The starting design was an 81-residue, three-helix minibinder set against an SHSP (small heat shock protein) domain-containing protein from Bacillaceae. Its first two helices lay along a target helix, while its third spanned that helix and the neighbouring strands.

Target sequence: MDDFFTHSPLKNIVKQMDEFFTNALQENTLSIETTETDNEFLIFCKLPGVKKDQITIETFDKYVTITVKHEEISEMKKDHHLLNKSISYKHASRTIPVPPYVKTHQLKANYQDGLLKIIIPKKQRRKYEIEG

Starting binder sequence: RNLAKEFEKIERMMLKGLKPYISKKEYKELKKDLKKVKELLSKYENPDVSKKEKQEAANEATELKIKFRRLLLRAIAKENQ

Predicted structure:
């Protein structure tokens, strides 16, 4: 029996790619927790030491992508001459599926004290009166 | 452990899945980028590579993942039309 919805092989590839890189590059992962209230789907991401302008949130269909460019500063030994000051970035990205019953395009996000909070409202169910 | 070899499944899925939605030029670039990921993963696993160089390889691989994801999401949008 066919599924109710047309499945996209491309959506499966997005999921498997995210899982592969998360497992393969553990140092570049994001700590993400999700929960729901009666009216909202919530995503939390702990990002200690990350500035707001280092965070990008993108949505597509029923997916939310969080990308973080975390700076690491490395200084080669100092004496009377600074040899090198290098800035390297630790790039991390996760794509999270969200339930079909949320209004992904109405996503709100705030970032405070190293905690990213993403708030996605749920769709309201409507009941219709049957005339007769 | 061979991450580059394990990535080959993803590589095949990407090439097959995206081929109908992208130009020949984009397909050629995709093949080049996927090969680059395998090189970066091999470097990441190489015990003779410095920690700094491994982190740079991981960052570059992550940038390519982001590029692939954007291409996939564009293709999903075309599929839904």
């Amino acid at each position: 029996m066919d599924d109710f919805f047309t499945h996209s092989p491309l959506k499966n590839i997005v999921k498997q790619m995210d899982e592969f890189f998360t497992n393969a590059l553990q140092e570049n992962t994001l700590s993400i927790e999700t929960t729901e209230t009666d009216n909202e789907f919530l995503i939390f991401c702990k990002l200690p030491g990350v500035k707001k302008d280092q965070i990008t949130i993108e949505t597509f269909d029923k997916y939310v992508t969080i990308t973080v460019k975390h700076e690491e500063i490395s200084e080669m030994k100092k004496d009377h001459h600074l040899l090198n000051k290098s800035i390297s970035y630790k790039h991390a990205s996760r794509t999270i599926p969200v339930p079909p019953y949320v209004k992904t395009h109405q996503l709100k996000a705030n970032y405070q004290d190293g905690l990213l909070k993403i708030i996605i409202p749920k769709k309201q169910r409507r009941k219709y009166e049957i005339e007769g | 452990r061979n991450l580059a070899k394990e990535f080959e499944k993803i590589e095949r899925m990407m090439l097959k899945g995206l081929k109908p939605y992208i130009s020949k030029k984009e397909y050629k670039e995709l093949k080049k980028d996927l090969k680059k990921v395998k090189e970066l993963l091999s470097k990441y696993e190489n015990p003779d590579v410095s920690k700094k160089e491994k982190q740079e390889a991981a960052n570059e691989a992550t940038e390519l993942k982001i590029k692939f994801r954007r291409l996939l999401l564009r293709a999903i949008a075309k599929e839904n039309q």

Binder Phe7, Ile10, Phe68 and Leu72 covered a hydrophobic stripe that included target Ile13, Met17, Phe20 and Phe21. Binder Asn59, Glu63, Lys65 and Arg69 hydrogen-bonded to the strands. All structures and binding outcomes described here were predicted computationally, not measured.

## Step 1: Leu3 and Tyr21

The edits p.Leu3Ile/p.Tyr21Leu changed first-helix residues that touched target Ala24 and Leu10, respectively. When they were modelled, the complex was about as stable as before, and the starting sequence remained the working design. Ile3 still met target Ala24, while Leu21 only grazed Leu10, suggesting some tolerance at these sites.

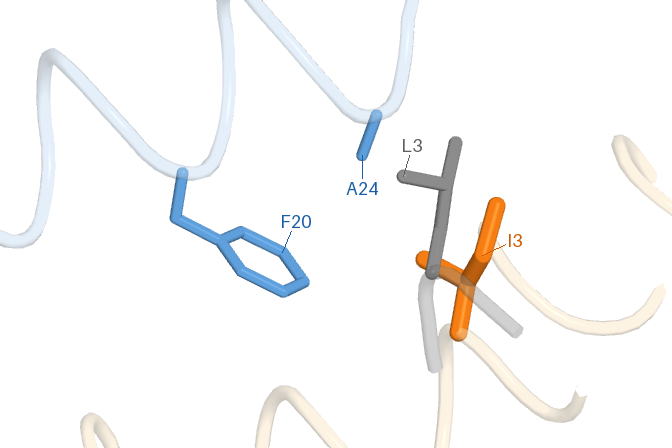
Binder edit p.Leu3Ile, with the old side chain in gray, the new in orange, and target Phe20 and Ala24 in blue. Only one of the repeated predictions is pictured each time, with dashes for its possible hydrogen bonds; the text counts only contacts that most of the models share.

## Step 2: Leu73 and Ala75

In the third helix, p.Leu73Ile/p.Ala75Ile replaced a leucine resting on target Phe60 and an alanine just reaching target Leu10. Once edited, the binder was predicted to bind much as before, and the pair was set aside. Ile75 engaged Leu10 but Ile73 lost steady contact, so gain and loss may have cancelled.

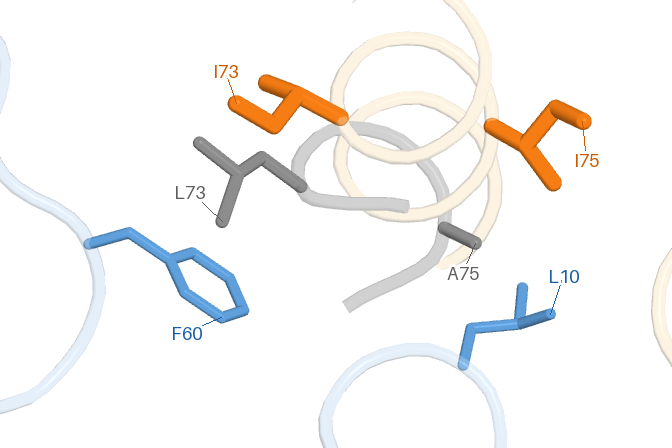
Edits p.Leu73Ile/p.Ala75Ile beside target Leu10 and Phe60.

## Step 3: Val37 and Glu63

The pair p.Val37Gln/p.Glu63Asp altered a second-helix contact with target Phe21 and a third-helix hydrogen bond to target His91. The predicted interaction gained strength, and this variant became the working design. Both new residues kept their predecessors' partners, so the contacts neither explained the gain nor assigned it to one edit.

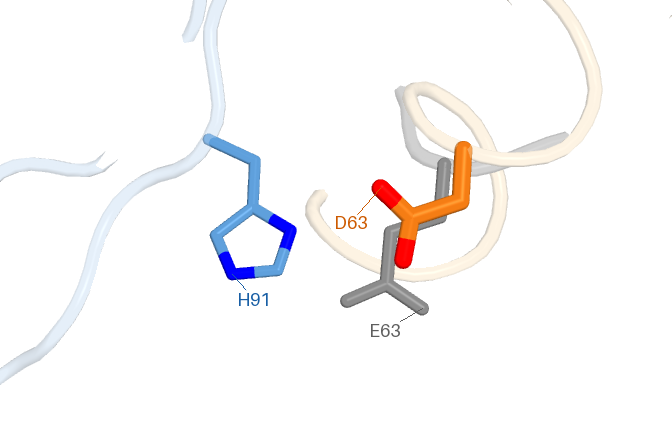
Edit p.Glu63Asp beside target His91.

## Step 4: Leu18 and Glu79

Before p.Leu18Tyr/p.Glu79Lys, binder Leu18 lay against target Leu10 and binder Glu79 hydrogen-bonded to target Ser8. The prediction was that binding went down, and neither edit was kept. Both new residues merely brushed the target. Looser packing at the start of the target helix, the missing hydrogen bond, or both could have been responsible.

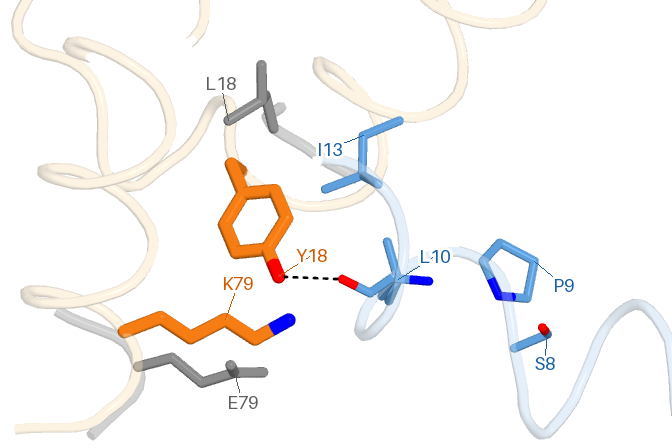
Edits p.Leu18Tyr/p.Glu79Lys near target Ser8, Pro9, Leu10 and Ile13.

## Step 5: Glu6 and Lys65

The edits p.Glu6Tyr/p.Lys65Arg replaced a glutamate skimming target Phe20 and a lysine that lay against target Met17, Phe21 and Ser93. Had the binder taken them on, the expected result would have been a large loss of binding. Tyr6 stayed peripheral, while Arg65 kept a hydrogen bond to the target Ser93 backbone but lost packing there. Its broader tip may have fitted poorly, although that edit was not isolated.

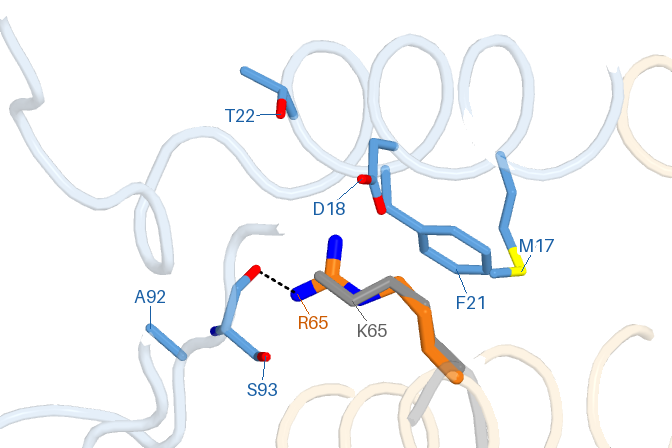
Edit p.Lys65Arg among target Met17, Asp18, Phe21 and Ser93.

## Step 6: Ile66

The single edit p.Ile66Arg replaced a third-helix residue seated on target Ser93. When it was modelled, the complex was destabilized, so isoleucine stayed. Arg66 found no steady partner, and binder Asn59 lost its hydrogen bonds to the target backbone. A compact, uncharged side chain probably suited this strand surface better.

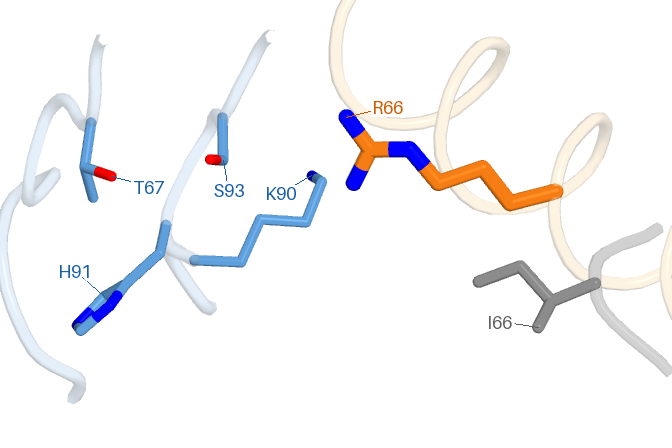
Edit p.Ile66Arg near target Thr67, Lys90, His91 and Ser93.

## Step 7: Phe7 and Asn59

The pair p.Phe7Trp/p.Asn59Val changed a ring touching target Phe20 and Phe21, and an amide bonded to target Asn28 and the backbone of Tyr89 and His91. With both in place, the binder was predicted to hold more loosely, and they were dropped. Trp7 retained both aromatic partners, but Val59 contacted only target Lys90. The inability of valine's side chain to hydrogen-bond was a plausible cause.

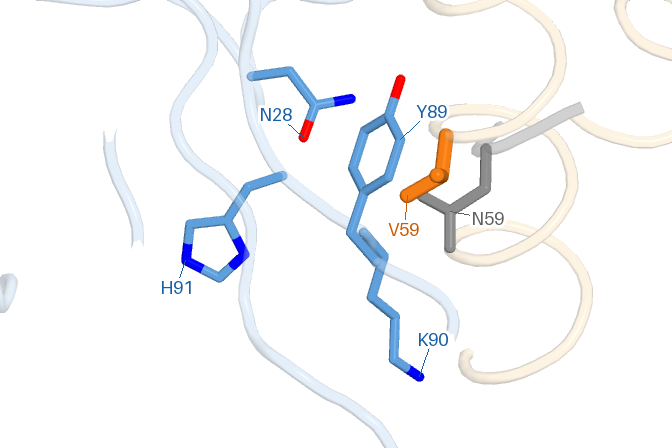
Edit p.Asn59Val with target Asn28, Tyr89, Lys90 and His91.

## Step 8: Leu18 and Ile76

Both residues changed by p.Leu18Phe/p.Ile76Lys touched target Leu10, and the isoleucine also met target Lys11. The computed interaction lost much of its strength relative to the working design, which was retained. Phe18 reached target Leu10 and Ile13, whereas Lys76 made only glancing contacts. Placing a charge at a hydrophobic contact may have outweighed the added packing.

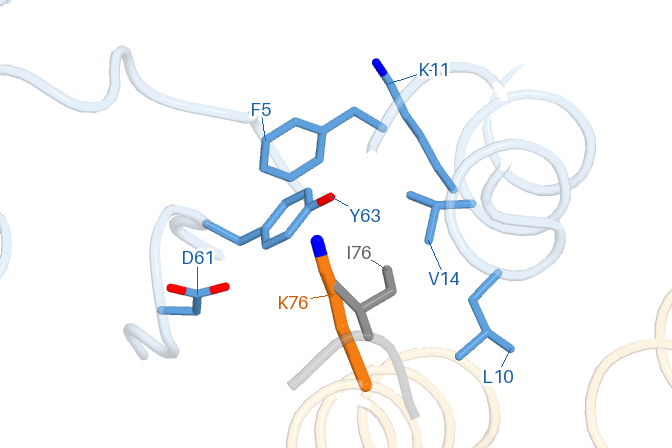
Edit p.Ile76Lys near target Leu10, Lys11, Asp61 and Tyr63.

## Step 9: Glu6 and Arg70

The edits p.Glu6Lys/p.Arg70Ile affected residues that scarcely reached target Phe20 and Glu58, respectively. Predicted binding was down, and the pair was discarded. Lys6 remained marginal, Ile70 had no steady partner, and binder Asn59 lost its bonds to the target backbone. Removing a positive charge near target Glu58 may have contributed.

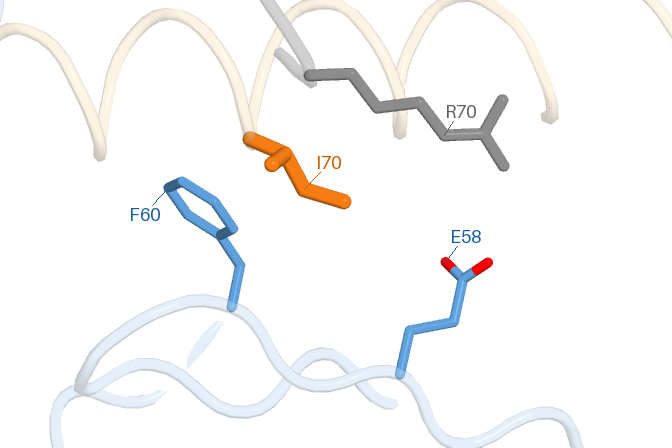
Edit p.Arg70Ile near target Glu58 and Phe60.

## Step 10: Leu73

The edit p.Leu73Ala shortened a side chain then lying against target Phe60 and Tyr63. For a binder taking it on, the predicted result was a large improvement in binding, and it was carried forward. Ala73 still touched Phe60, while binder Arg69 gained contact with that ring and a salt bridge to target Glu58. The small methyl group perhaps let the helix settle against the strands as leucine and isoleucine could not.

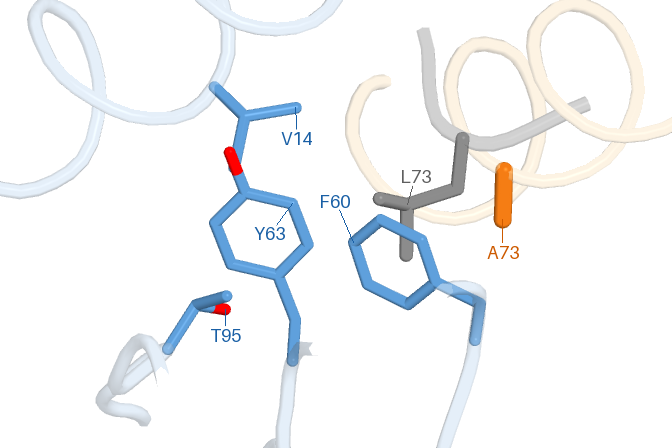
Edit p.Leu73Ala with target Val14, Phe60, Tyr63 and Thr95.

## Step 11: Phe7 and Asp63

The pair p.Phe7Ala/p.Asp63Glu changed the ring against target Phe20 and Phe21, and an aspartate now bonded to target Lys69 as well as His91. When modelled, the complex was less stable, and the working design stood. Ala7 hardly reached Phe20, and Glu63 kept His91 but lost the Lys69 salt bridge. Either loss could have mattered.

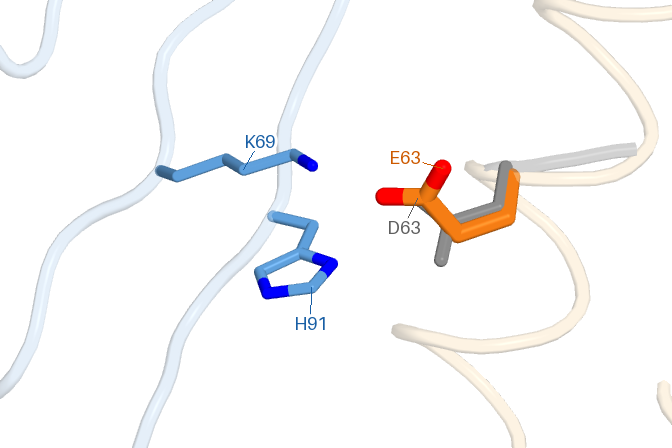
Edit p.Asp63Glu beside target Lys69 and His91.

## Step 12: Arg70 and Ala73

Before p.Arg70Tyr/p.Ala73Glu, the arginine formed a salt bridge with target Glu58 and the alanine met target Phe60. Once edited, the binder was predicted to bind far more loosely, so neither change was retained. Tyr70 lay on target Phe60 and Glu73 on target Tyr63. Losing a positive charge and adding a negative one probably suited this acidic neighbourhood poorly.

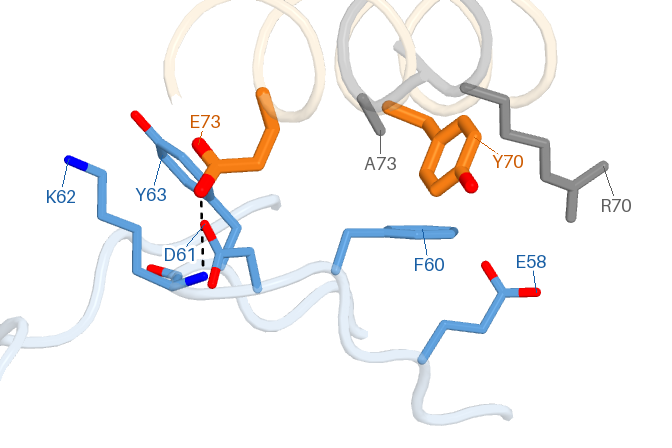
Edits p.Arg70Tyr/p.Ala73Glu near target Glu58, Phe60, Asp61 and Tyr63.

## Step 13: Asn59 and Thr62

The edits p.Asn59His/p.Thr62Leu replaced the asparagine bonded to the target strand's backbone and a threonine against target His91 and Ala92. The modelled interaction was far weaker than that of the working design, and the variant was abandoned. His59 only skimmed target Asn28, and Leu62 met target Leu25 instead. Together, the larger side chains apparently displaced this part of the helix from the strand.

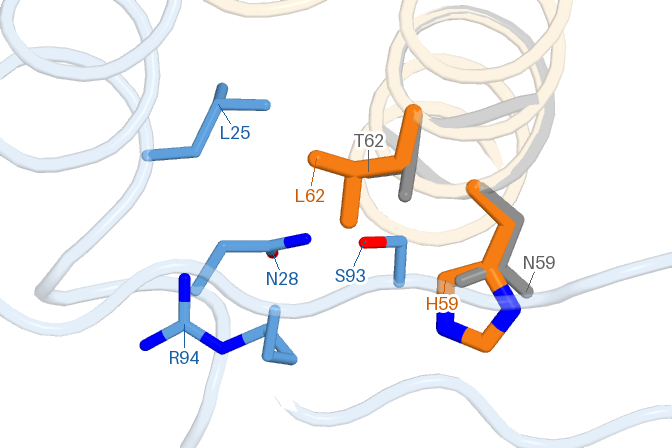
Edits p.Asn59His/p.Thr62Leu, with the old binder overlaid on the new pose, near target Leu25, Asn28, Ser93 and Arg94.

## Step 14: Gly17 and Arg69

The pair p.Gly17Ala/p.Arg69Met changed a glycine at the edge of target Leu10 and an arginine engaging target Glu58, Phe60 and Thr65. The prediction was that binding went up, and both entered the working design. Met69 nestled among target Val14, Met17, Asp18 and Thr95, while Ala17 made only light contacts. Flexible, nonpolar methionine may have suited this junction of helix and strand, and alanine may have steadied the binder's first helix; their effects were not separated.

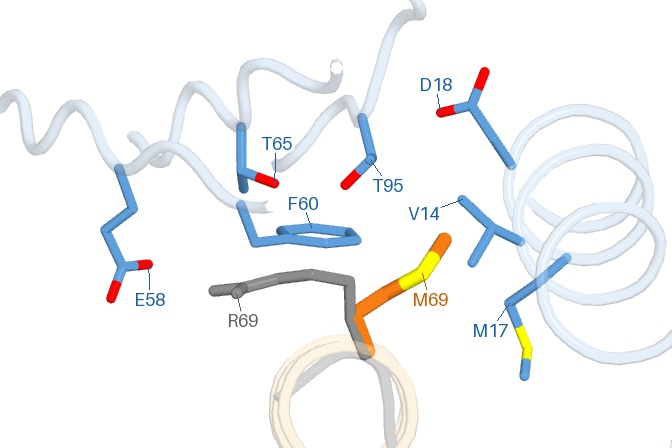
Edit p.Arg69Met among target Val14, Met17, Asp18, Glu58 and Thr95.

## Step 15: Leu3

The edit p.Leu3Tyr replaced a leucine now touching target Phe20 and Ala24. Had it been adopted, essentially no change in binding would have been expected. Tyr3 kept both partners and hydrogen-bonded to the backbone of target Asn23, perhaps merely replacing a bond to water.

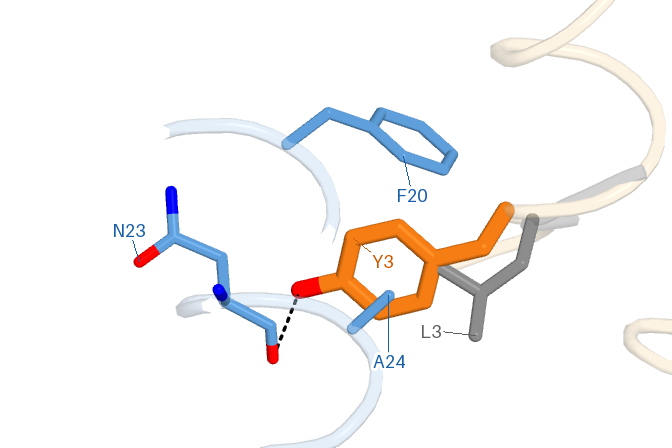
Edit p.Leu3Tyr beside target Phe20, Asn23 and Ala24.

## Step 16: Leu3 again

The edit p.Leu3Ile, now alone, altered the same contact with target Phe20 and Ala24. When it was modelled, the complex was practically unaffected, and leucine remained. Ile3 met the same residues, suggesting that side-chain shape mattered little here.

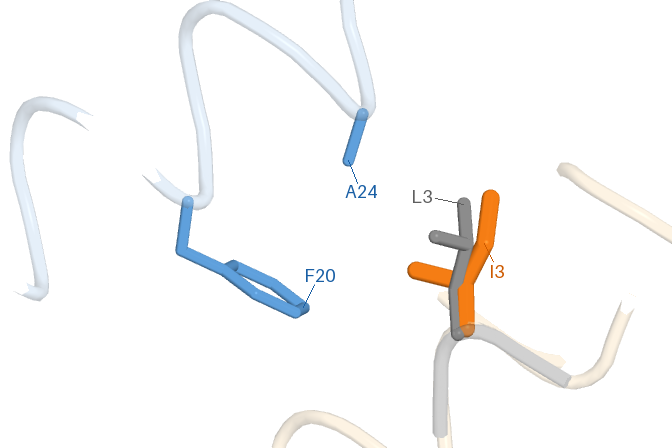
Edit p.Leu3Ile beside target Phe20 and Ala24.

## Step 17: Glu6 and Leu72

The pair p.Glu6Gln/p.Leu72Ile changed the glutamate near target Phe20 and a leucine against target Ile13 and Val14. With both in place, the binder was predicted to bind about as before, and they were not kept. Gln6 stayed marginal, while Ile72 exchanged target Val14 for Leu10, apparently an even hydrophobic trade.

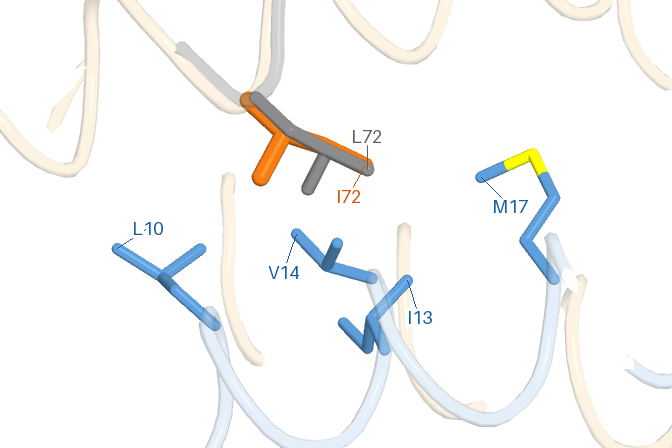
Edit p.Leu72Ile among target Leu10, Ile13, Val14 and Met17.

## What the target favoured

The best design carried p.Gly17Ala/p.Val37Gln/p.Glu63Asp/p.Arg69Met/p.Leu73Ala. It was predicted to bind far better than the start, with a confidently modelled interface.

Final binder sequence: RNLAKEFEKIERMMLKALKPYISKKEYKELKKDLKKQKELLSKYENPDVSKKEKQEAANEATDLKIKFMRLLARAIAKENQ

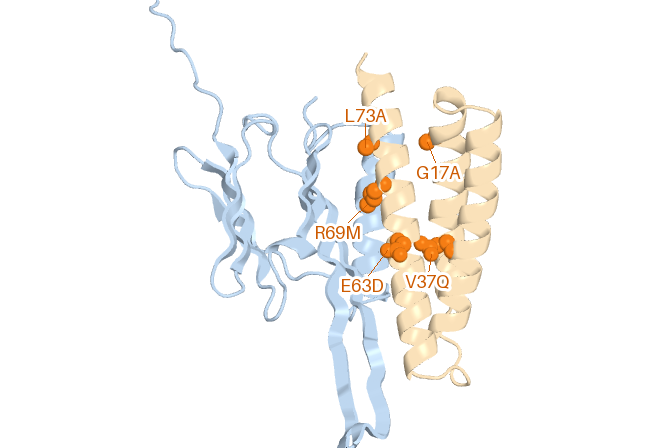
The final complex, with the target in pale blue, the binder in pale orange and side chains differing from the start as orange spheres.

The predictions favoured nonpolar cover for the target helix, supplied by binder Phe7, Leu18, Met69, Leu72 and Ile76 and the stem of Lys65. Along the strands, they favoured compact binder residues: Asn59 bonding to the target backbone, Thr62 and Ile66 lying against the surface, and Asp63 pairing with target Lys69. Binder Arg70 complemented target Glu58, and the clearest single gain came from a small side chain, Ala73, against target Phe60.

Binder position 3 tolerated several side chains without benefit. The predictions disfavoured arginine at 66 and, on the less direct evidence of paired edits, charge at 73 or 76, arginine at 65, added bulk at 59 and 62, and removal of the ring at 7 or the positive charge at 70.